# Side-chain changes in a minibinder against a bacterial DUF2442 domain-containing protein

A loop phenylalanine, set between two acidic residues, marks the binding site on the target, a bacterial DUF2442 domain-containing protein. The starting design is a helical minibinder of 89 residues.

Target sequence: MTNKVISITAAEDLGDLRLRLTFSDGVIQEVNFRSFLQHSNHPEIRAFIDAKKFATFALKDGDLMWGDFELCFPIMDLYQNNINHSPVLSVAA

Starting binder sequence: SPAETAFLVGMALKKQIAKEGAKNVGGIIDVLERMLEKEKDEDRKSMISVFILVLQGKEEVLDIFPPQEKEKIKIHIQDILNMVPRRNQ

The two are predicted to dock like this:
Amino acid sequence: MTNKVISITAAEDLGDLRLRLTFSDGVIQEVNFRSFLQHSNHPEIRAFIDAKKFATFALKDGDLMWGDFELCFPIMDLYQNNINHSPVLSVAA
Amino acid sequence: SPAETAFLVGMALKKQIAKEGAKNVGGIIDVLERMLEKEKDEDRKSMISVFILVLQGKEEVLDIFPPQEKEKIKIHIQDILNMVPRRNQ
């Protein structure tokens, strides 16, 4: 149990593409998804800017996901509040 | 970017593992090999191969990436490893 995997135990919709996440060790993060979603080159990911689609988030087996794995993030990125990867110069596909 | 490609490969892998099941690292590798056979995008093919190599213990393949990209790739791979029921109760 000392090297137990961190999982997400609660997710609260704060509005404005923000979630408050509670992790299995008691850590709480308020993660803002707007920048990640707005800067994605993938329309299927950008679609989650829509409030109705964003509200479909769910916790499954301690993991945060939207739809049927249409959008999900590594738990460690959420835990460290570091989901943005924005060397903008490298996003051309 | 490698980090963005790893994000996409990681999501696809999670979906396939949820559908097919994987009992251990070998099962994850089996899923990745099937994904590789079907994948047409060269960047994604390369990243799938990187995932396989790291899972086989050849983490030095990551040394070709800048440190920031390497860390993101490692985070995605570890996230996948945490998804399977392995040695834990």

Every structure and binding effect described here is predicted by computation, and none is measured.

Binder helix 1 lies against that phenylalanine, target F69, and a hydrophobic patch of target F36, I45, L71, C72 and F73. Binder helix 5 crosses target P74. Each mutant is built on and compared with the current lead, the best design so far. All mutations are in the binder.

1. After F7M, the binder is predicted to hold the target more loosely than the starting design does. The phenylalanine in helix 1 spans the hydrophobic patch, whereas methionine reaches only target F36 and F73. Binder K72 also loses its bonds to target D77 and N82, and binder A3 leaves target H85, so the cost may arise partly outside the patch. F7 stays.

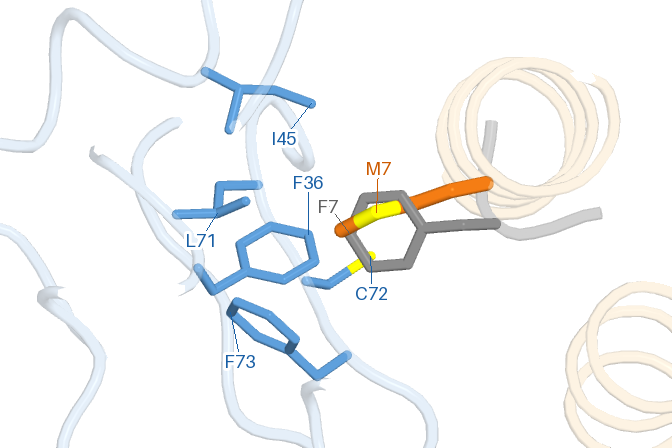
F7M beside target F36, I45, L71, C72 and F73, with the old side chain gray, the new one orange and target residues blue. Throughout, dashed lines are the polar contacts of just the one model drawn; only those that persist from model to model count as bonds in the text.

2. With the current lead as the baseline, E4V, M11P and E69I together sharply lower predicted affinity. Binder V4 rests on target H42, and position 69 makes no lasting contact. Position 11 keeps target C72 but loses I45 and L71, and the binder shifts. Proline, which lacks a backbone NH, may disrupt helix 1, although its effect is not isolated. All three are dropped.

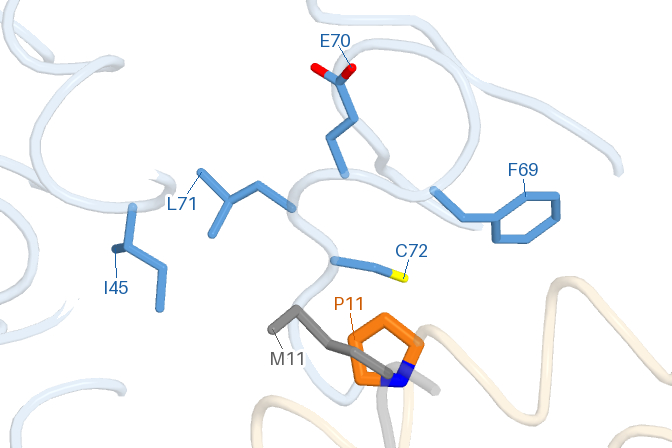
M11P with target I45, L71 and C72.

3. With S1N, K14T and K15H, the modelled binder grips the target far worse. Both helix 1 lysines lie against target F69 in the lead, and K14 forms a salt bridge with target D63, while S1 only grazes target H85. The mutant cannot be placed reliably, plausibly because it lacks the long, charged side chains. It is discarded.

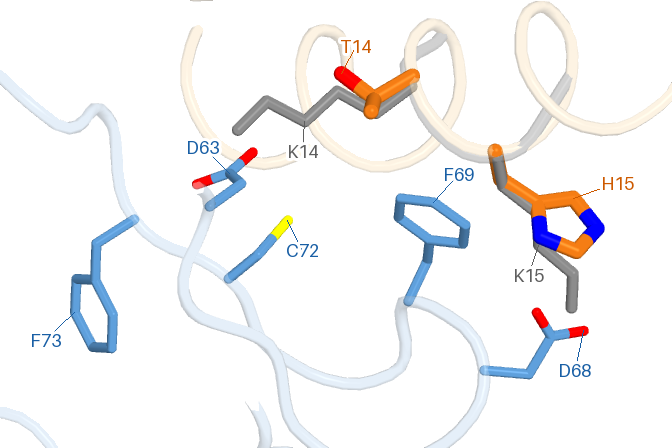
K14T and K15H, overlaid on the earlier pose, near target D63, D68 and F69.

4. For E4F, K14F and H76F, the computed binding verdict is much worse. Rings replace a glutamate at the edge of target N41 and H42, the lysine paired with target D63, and a histidine on target P74. No dependable binding mode emerges. Bulky nonpolar groups may suit these partly polar surroundings poorly, but the blame cannot be divided. The lead is unchanged.

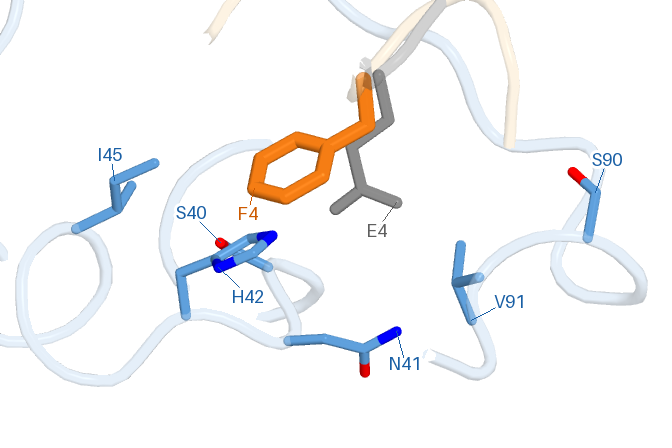
E4F, overlaid on the earlier pose, near target S40, N41 and H42.

5. Calculations indicate that E69K favors complex formation. The glutamate in helix 5 has no stable target contact, and lysine only brushes target H85. Elsewhere, binder E4 gains a hydrogen bond to target S40, and binder N82 leaves target V5. Removing a negative charge may help against a site with several acidic residues. This mutant becomes the current lead.

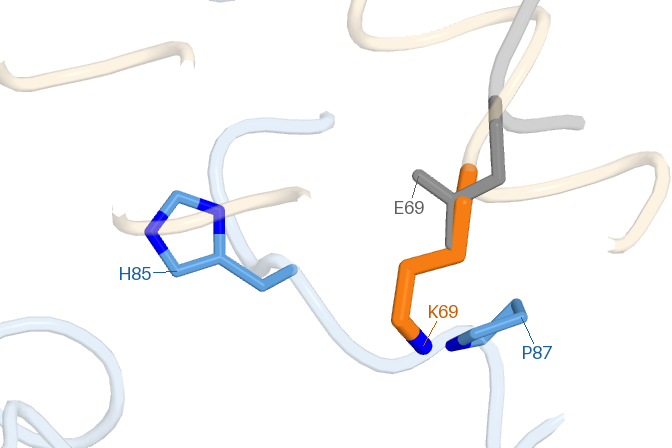
E69K with target H85 and P87.

6. Swapping in K14F gives a much weaker predicted binder, with no reliable placement on the target. This mutation alone is thus enough for a large loss. Lysine lays its flexible chain on target F69 and offers its charge to target D63; a rigid, neutral ring probably fits this space badly. K14 is retained.

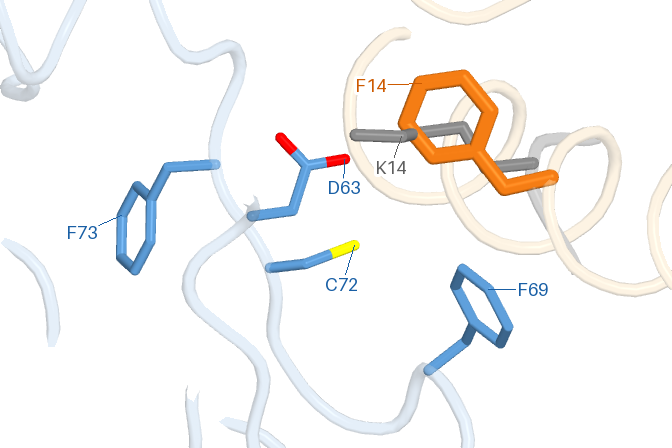
K14F, overlaid on the earlier pose, near target D63, F69 and C72.

7. After K72F, the binder is expected to hold on more loosely than the current lead. The helix 5 lysine forms a salt bridge with target D77 and hydrogen bonds to the backbone of target N82 and N84. Phenylalanine can do neither and settles on target H85, which binder A3 and F7 release as the binder moves. The new packing seems a poor trade, and K72 stays.

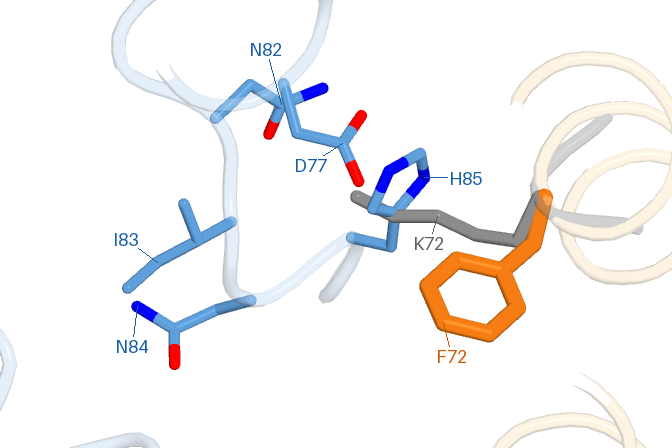
K72F with target D77, N82, N84 and H85.

8. Relative to the current lead, E4Y greatly lowers predicted affinity. The glutamate, early in helix 1, hydrogen-bonds to target S40 and the N41 backbone while resting against target H42 and H85. With tyrosine, no trustworthy complex is obtained, suggesting that a large ring cannot take over this polar network. The mutation is dropped.

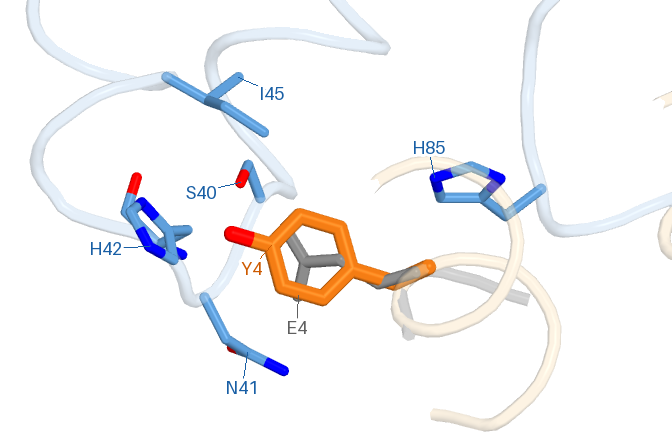
E4Y, overlaid on the earlier pose, near target S40, N41, H42 and H85.

9. With M11A, Q68L and I75L, the binder is predicted to grip worse. Methionine packs against target L71 and C72, whereas alanine scarcely reaches target F69 and C72. Binder position 75 moves from target P74 to M76, and position 68 stays on target P87. Lost packing at 11 or 75 could be responsible, even though binder N82 regains target V5. None is kept.

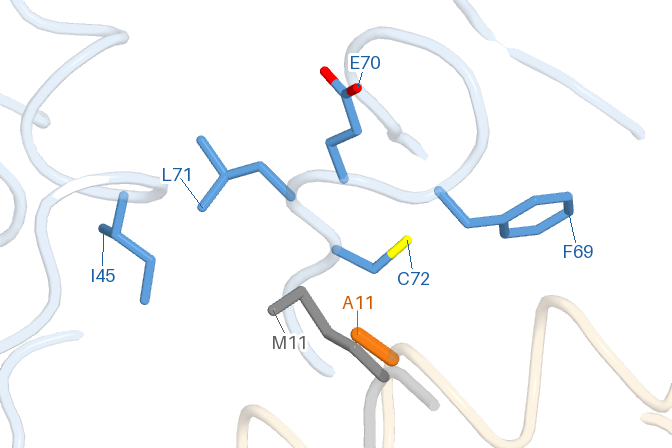
M11A with target F69, L71 and C72.

10. For S1P, the computed verdict is improved binding. Neither residue at the binder's N-terminus engages the target steadily, so contacts do not explain the gain. Proline might order the entry to helix 1. S1P joins E69K in the current lead.

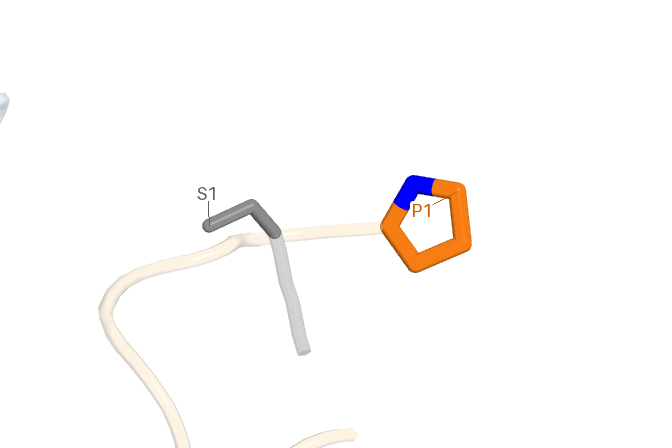
S1P, with the old binder overlaid on the new pose and no target residue near enough to draw.

11. Calculations indicate that D79E is roughly neutral toward complex formation. Either acid in helix 5 touches target P74, hydrogen-bonds to the target I75 backbone and sits near the like charge of target D63. Glutamate adds packing on target I75, and binder F7 reaches target P74, without evident benefit. D79 stays.

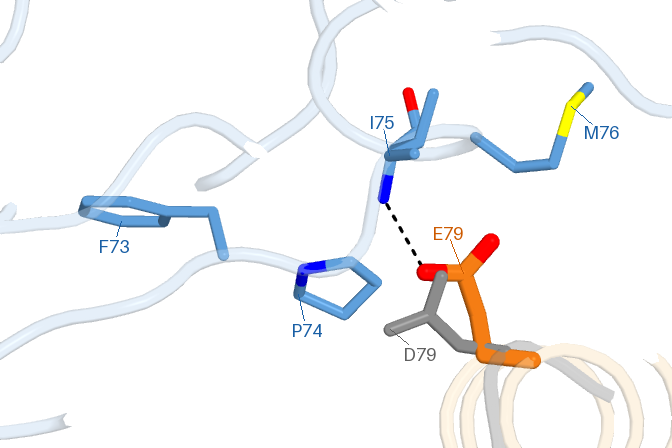
D79E with target P74 and I75.

12. Swapping in A18V, I75V and M83F yields a stronger predicted binder. The valines preserve existing contacts, V18 with target F69 and V75 with target P74. In helix 5, F83 reaches target D63 and F69, where methionine had no steady partner. Binder E4 gains a hydrogen bond to target N41 but loses packing on S40, binder F7 and R86 gain target P74 and V5 respectively, and binder K14 loses its salt bridge to target D63. Fuller burial of target F69 is a plausible cause, though no mutation is isolated. All three are carried forward.

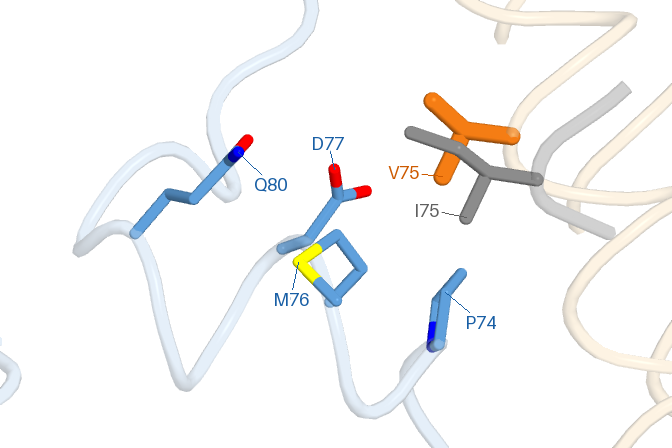
I75V with target P74, M76 and D77.

13. After K69L, the modelled binder holds on about as tightly as the current lead. Leucine finds target L89, where lysine had no steady partner, while binder E4 loses its hydrogen bond to target N41. Positive charge at binder position 69 therefore appears dispensable. The lead keeps K69.

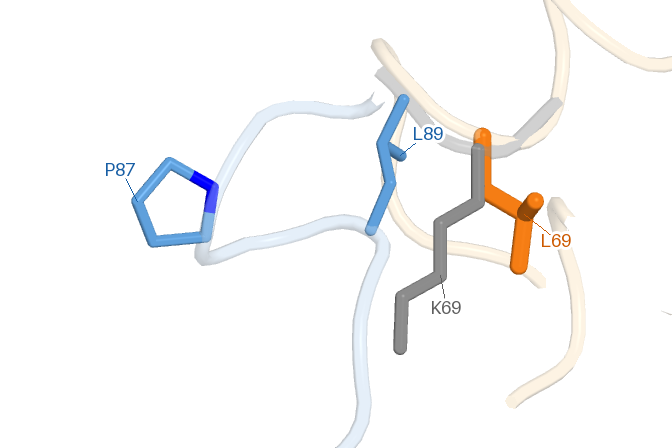
K69L with target P87 and L89.

14. Against the current lead, K14A, K69Q and R87L steeply lower computed affinity. Alanine keeps target F69 but loses C72, leucine gives up the arginine's salt bridge to target D61, and binder position 69 remains unengaged. Binder F7 also loses target P74 and H85. Given the sensitivity of position 14, K14A is the likeliest cause, although it is not tested alone. The mutant is discarded.

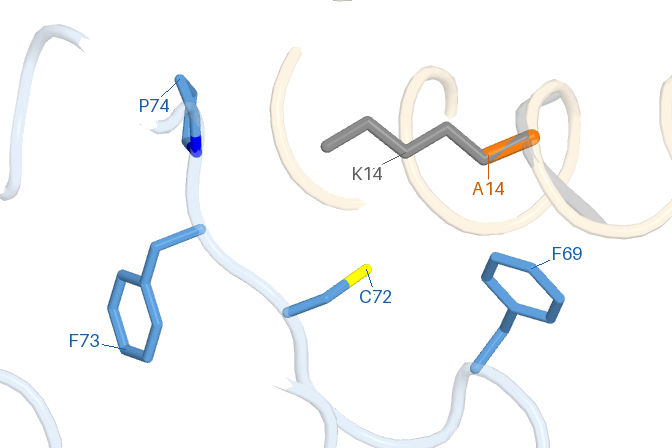
K14A with target F69 and C72.

15. With F7L, R44I and D63N, the binder's predicted grip is about the same. Leucine retains only target F36 from the ring's broad footprint. Binder I44 and N63, in helices 3 and 4, make no lasting target contact. The contacts do not explain this tolerance: leucine may suffice in this lead, or the other mutations may compensate. None is adopted.

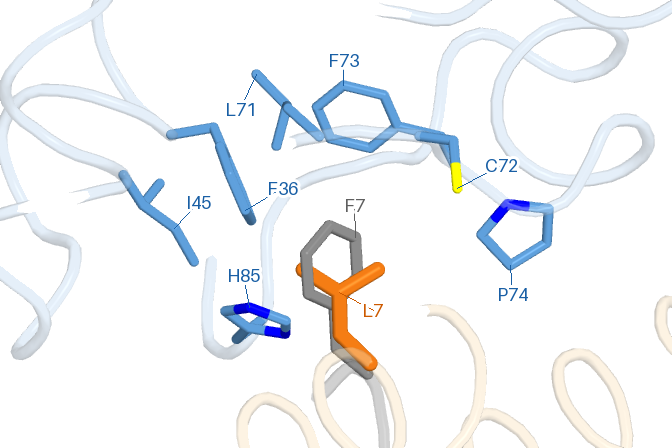
F7L with target F36, I45, L71, C72 and F73.

16. For R87Q, the predicted binding verdict is steady. Glutamine, at the end of helix 5, loses the salt bridge to target D61 and hardly touches that residue. This peripheral ion pair seems to add little, which further implicates K14A in mutant 14. R87 remains.

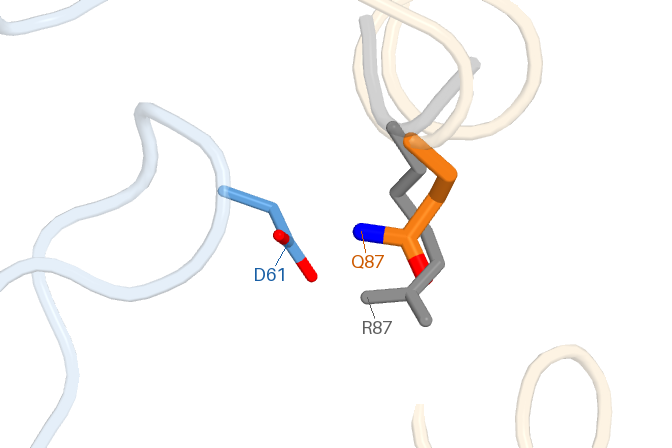
R87Q with target D61.

17. Calculations indicate that K69I neither favors nor disfavors the complex appreciably. Neither side chain has a persistent target contact. The similar results for lysine, leucine and isoleucine suggest that E69K helps by removing glutamate. The lead is unchanged.

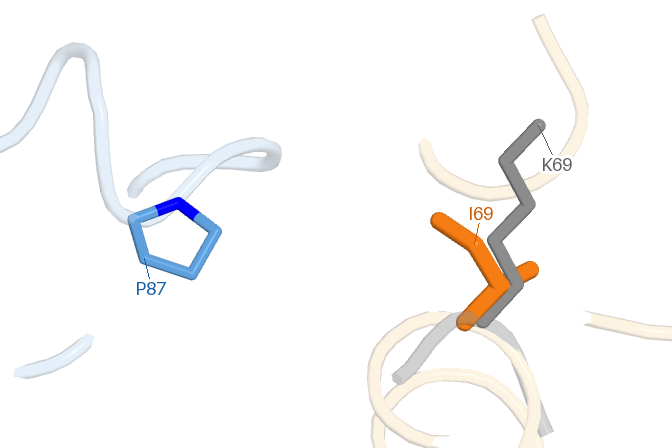
K69I with target P87.

18. Swapping in R86K leaves a weaker predicted binder. The helix 5 arginine contacts target V5, S7, G62 and I75, hydrogen-bonds to the target I6 backbone and pairs with target D63. Lysine keeps only V5 and the salt bridge, and binder Q89 loses its hydrogen bond to the target V5 backbone. The flat guanidinium group, with its several donors, apparently supplies more than charge. R86 stays.

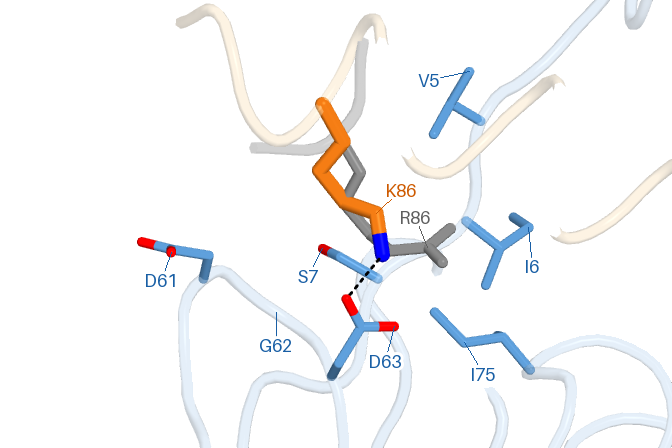
R86K with target V5, I6, S7, G62, D63 and I75.

19. After Q68F, the binder is expected to hold on about as tightly as the current lead. The helix 5 glutamine skims target P87, whereas the ring lies against target H85, S86 and P87; binder K14 meanwhile loses target C72. Extra packing at this edge brings no apparent net gain, and Q68 is kept.

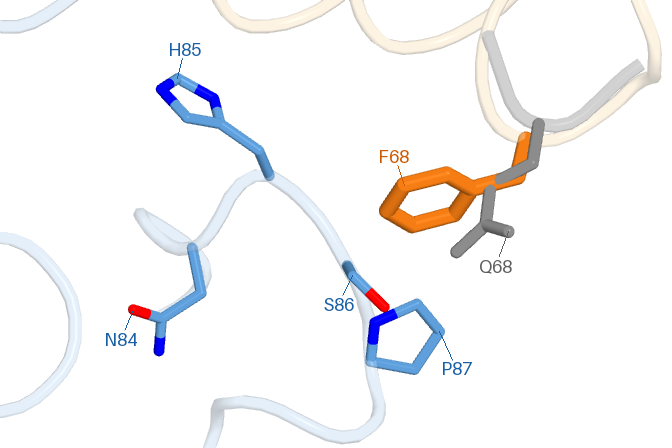
Q68F with target H85, S86 and P87.

The best design overall is mutant 12, which carries S1P, A18V, E69K, I75V and M83F. It is predicted to bind far better than the starting design, and its interface is modelled with confidence.

Final binder sequence: PPAETAFLVGMALKKQIVKEGAKNVGGIIDVLERMLEKEKDEDRKSMISVFILVLQGKEEVLDIFPPQKKEKIKVHIQDILNFVPRRNQ

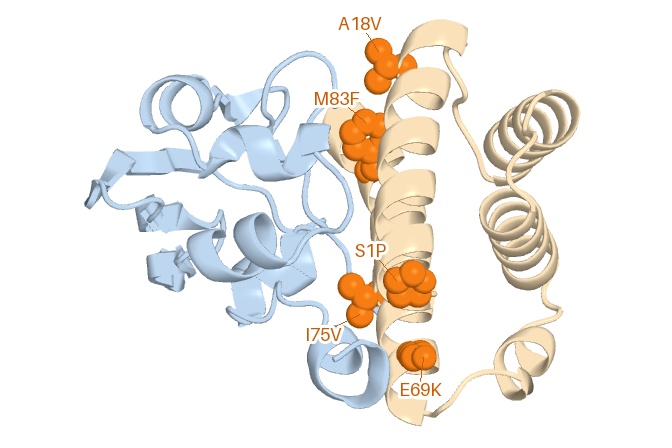
The final complex, with the target pale blue, the binder pale orange and side chains that differ from the start as orange spheres.

The predictions favor two helices that combine hydrophobic packing with specific polar anchors. On binder helix 1, they favor glutamate at 4 for target S40 and N41, and a hydrophobic residue at 7 for the patch around target F36. Phenylalanine there outperforms methionine, while leucine is tolerated in one combination. Methionine at 11 appears to suit target L71 and C72, on evidence from combined mutations only. Lysine is preferred at 14, beside target F69, where every mutant that replaces it fares far worse.

On binder helix 5, the predictions favor lysine at 72 for target D77 and nearby backbone, and arginine at 86 for target D63 and the I6 backbone. Binder V18, V75 and F83 are favored as a set, covering target F69 and P74. Either acid serves at binder position 79, and positions 68 and 87 tolerate some change. Proline is favored at position 1, for reasons the contacts do not reveal. The predictions argue against aromatic rings at binder positions 4, 14 and 72, glutamate at 69 and, less certainly, proline in the middle of helix 1.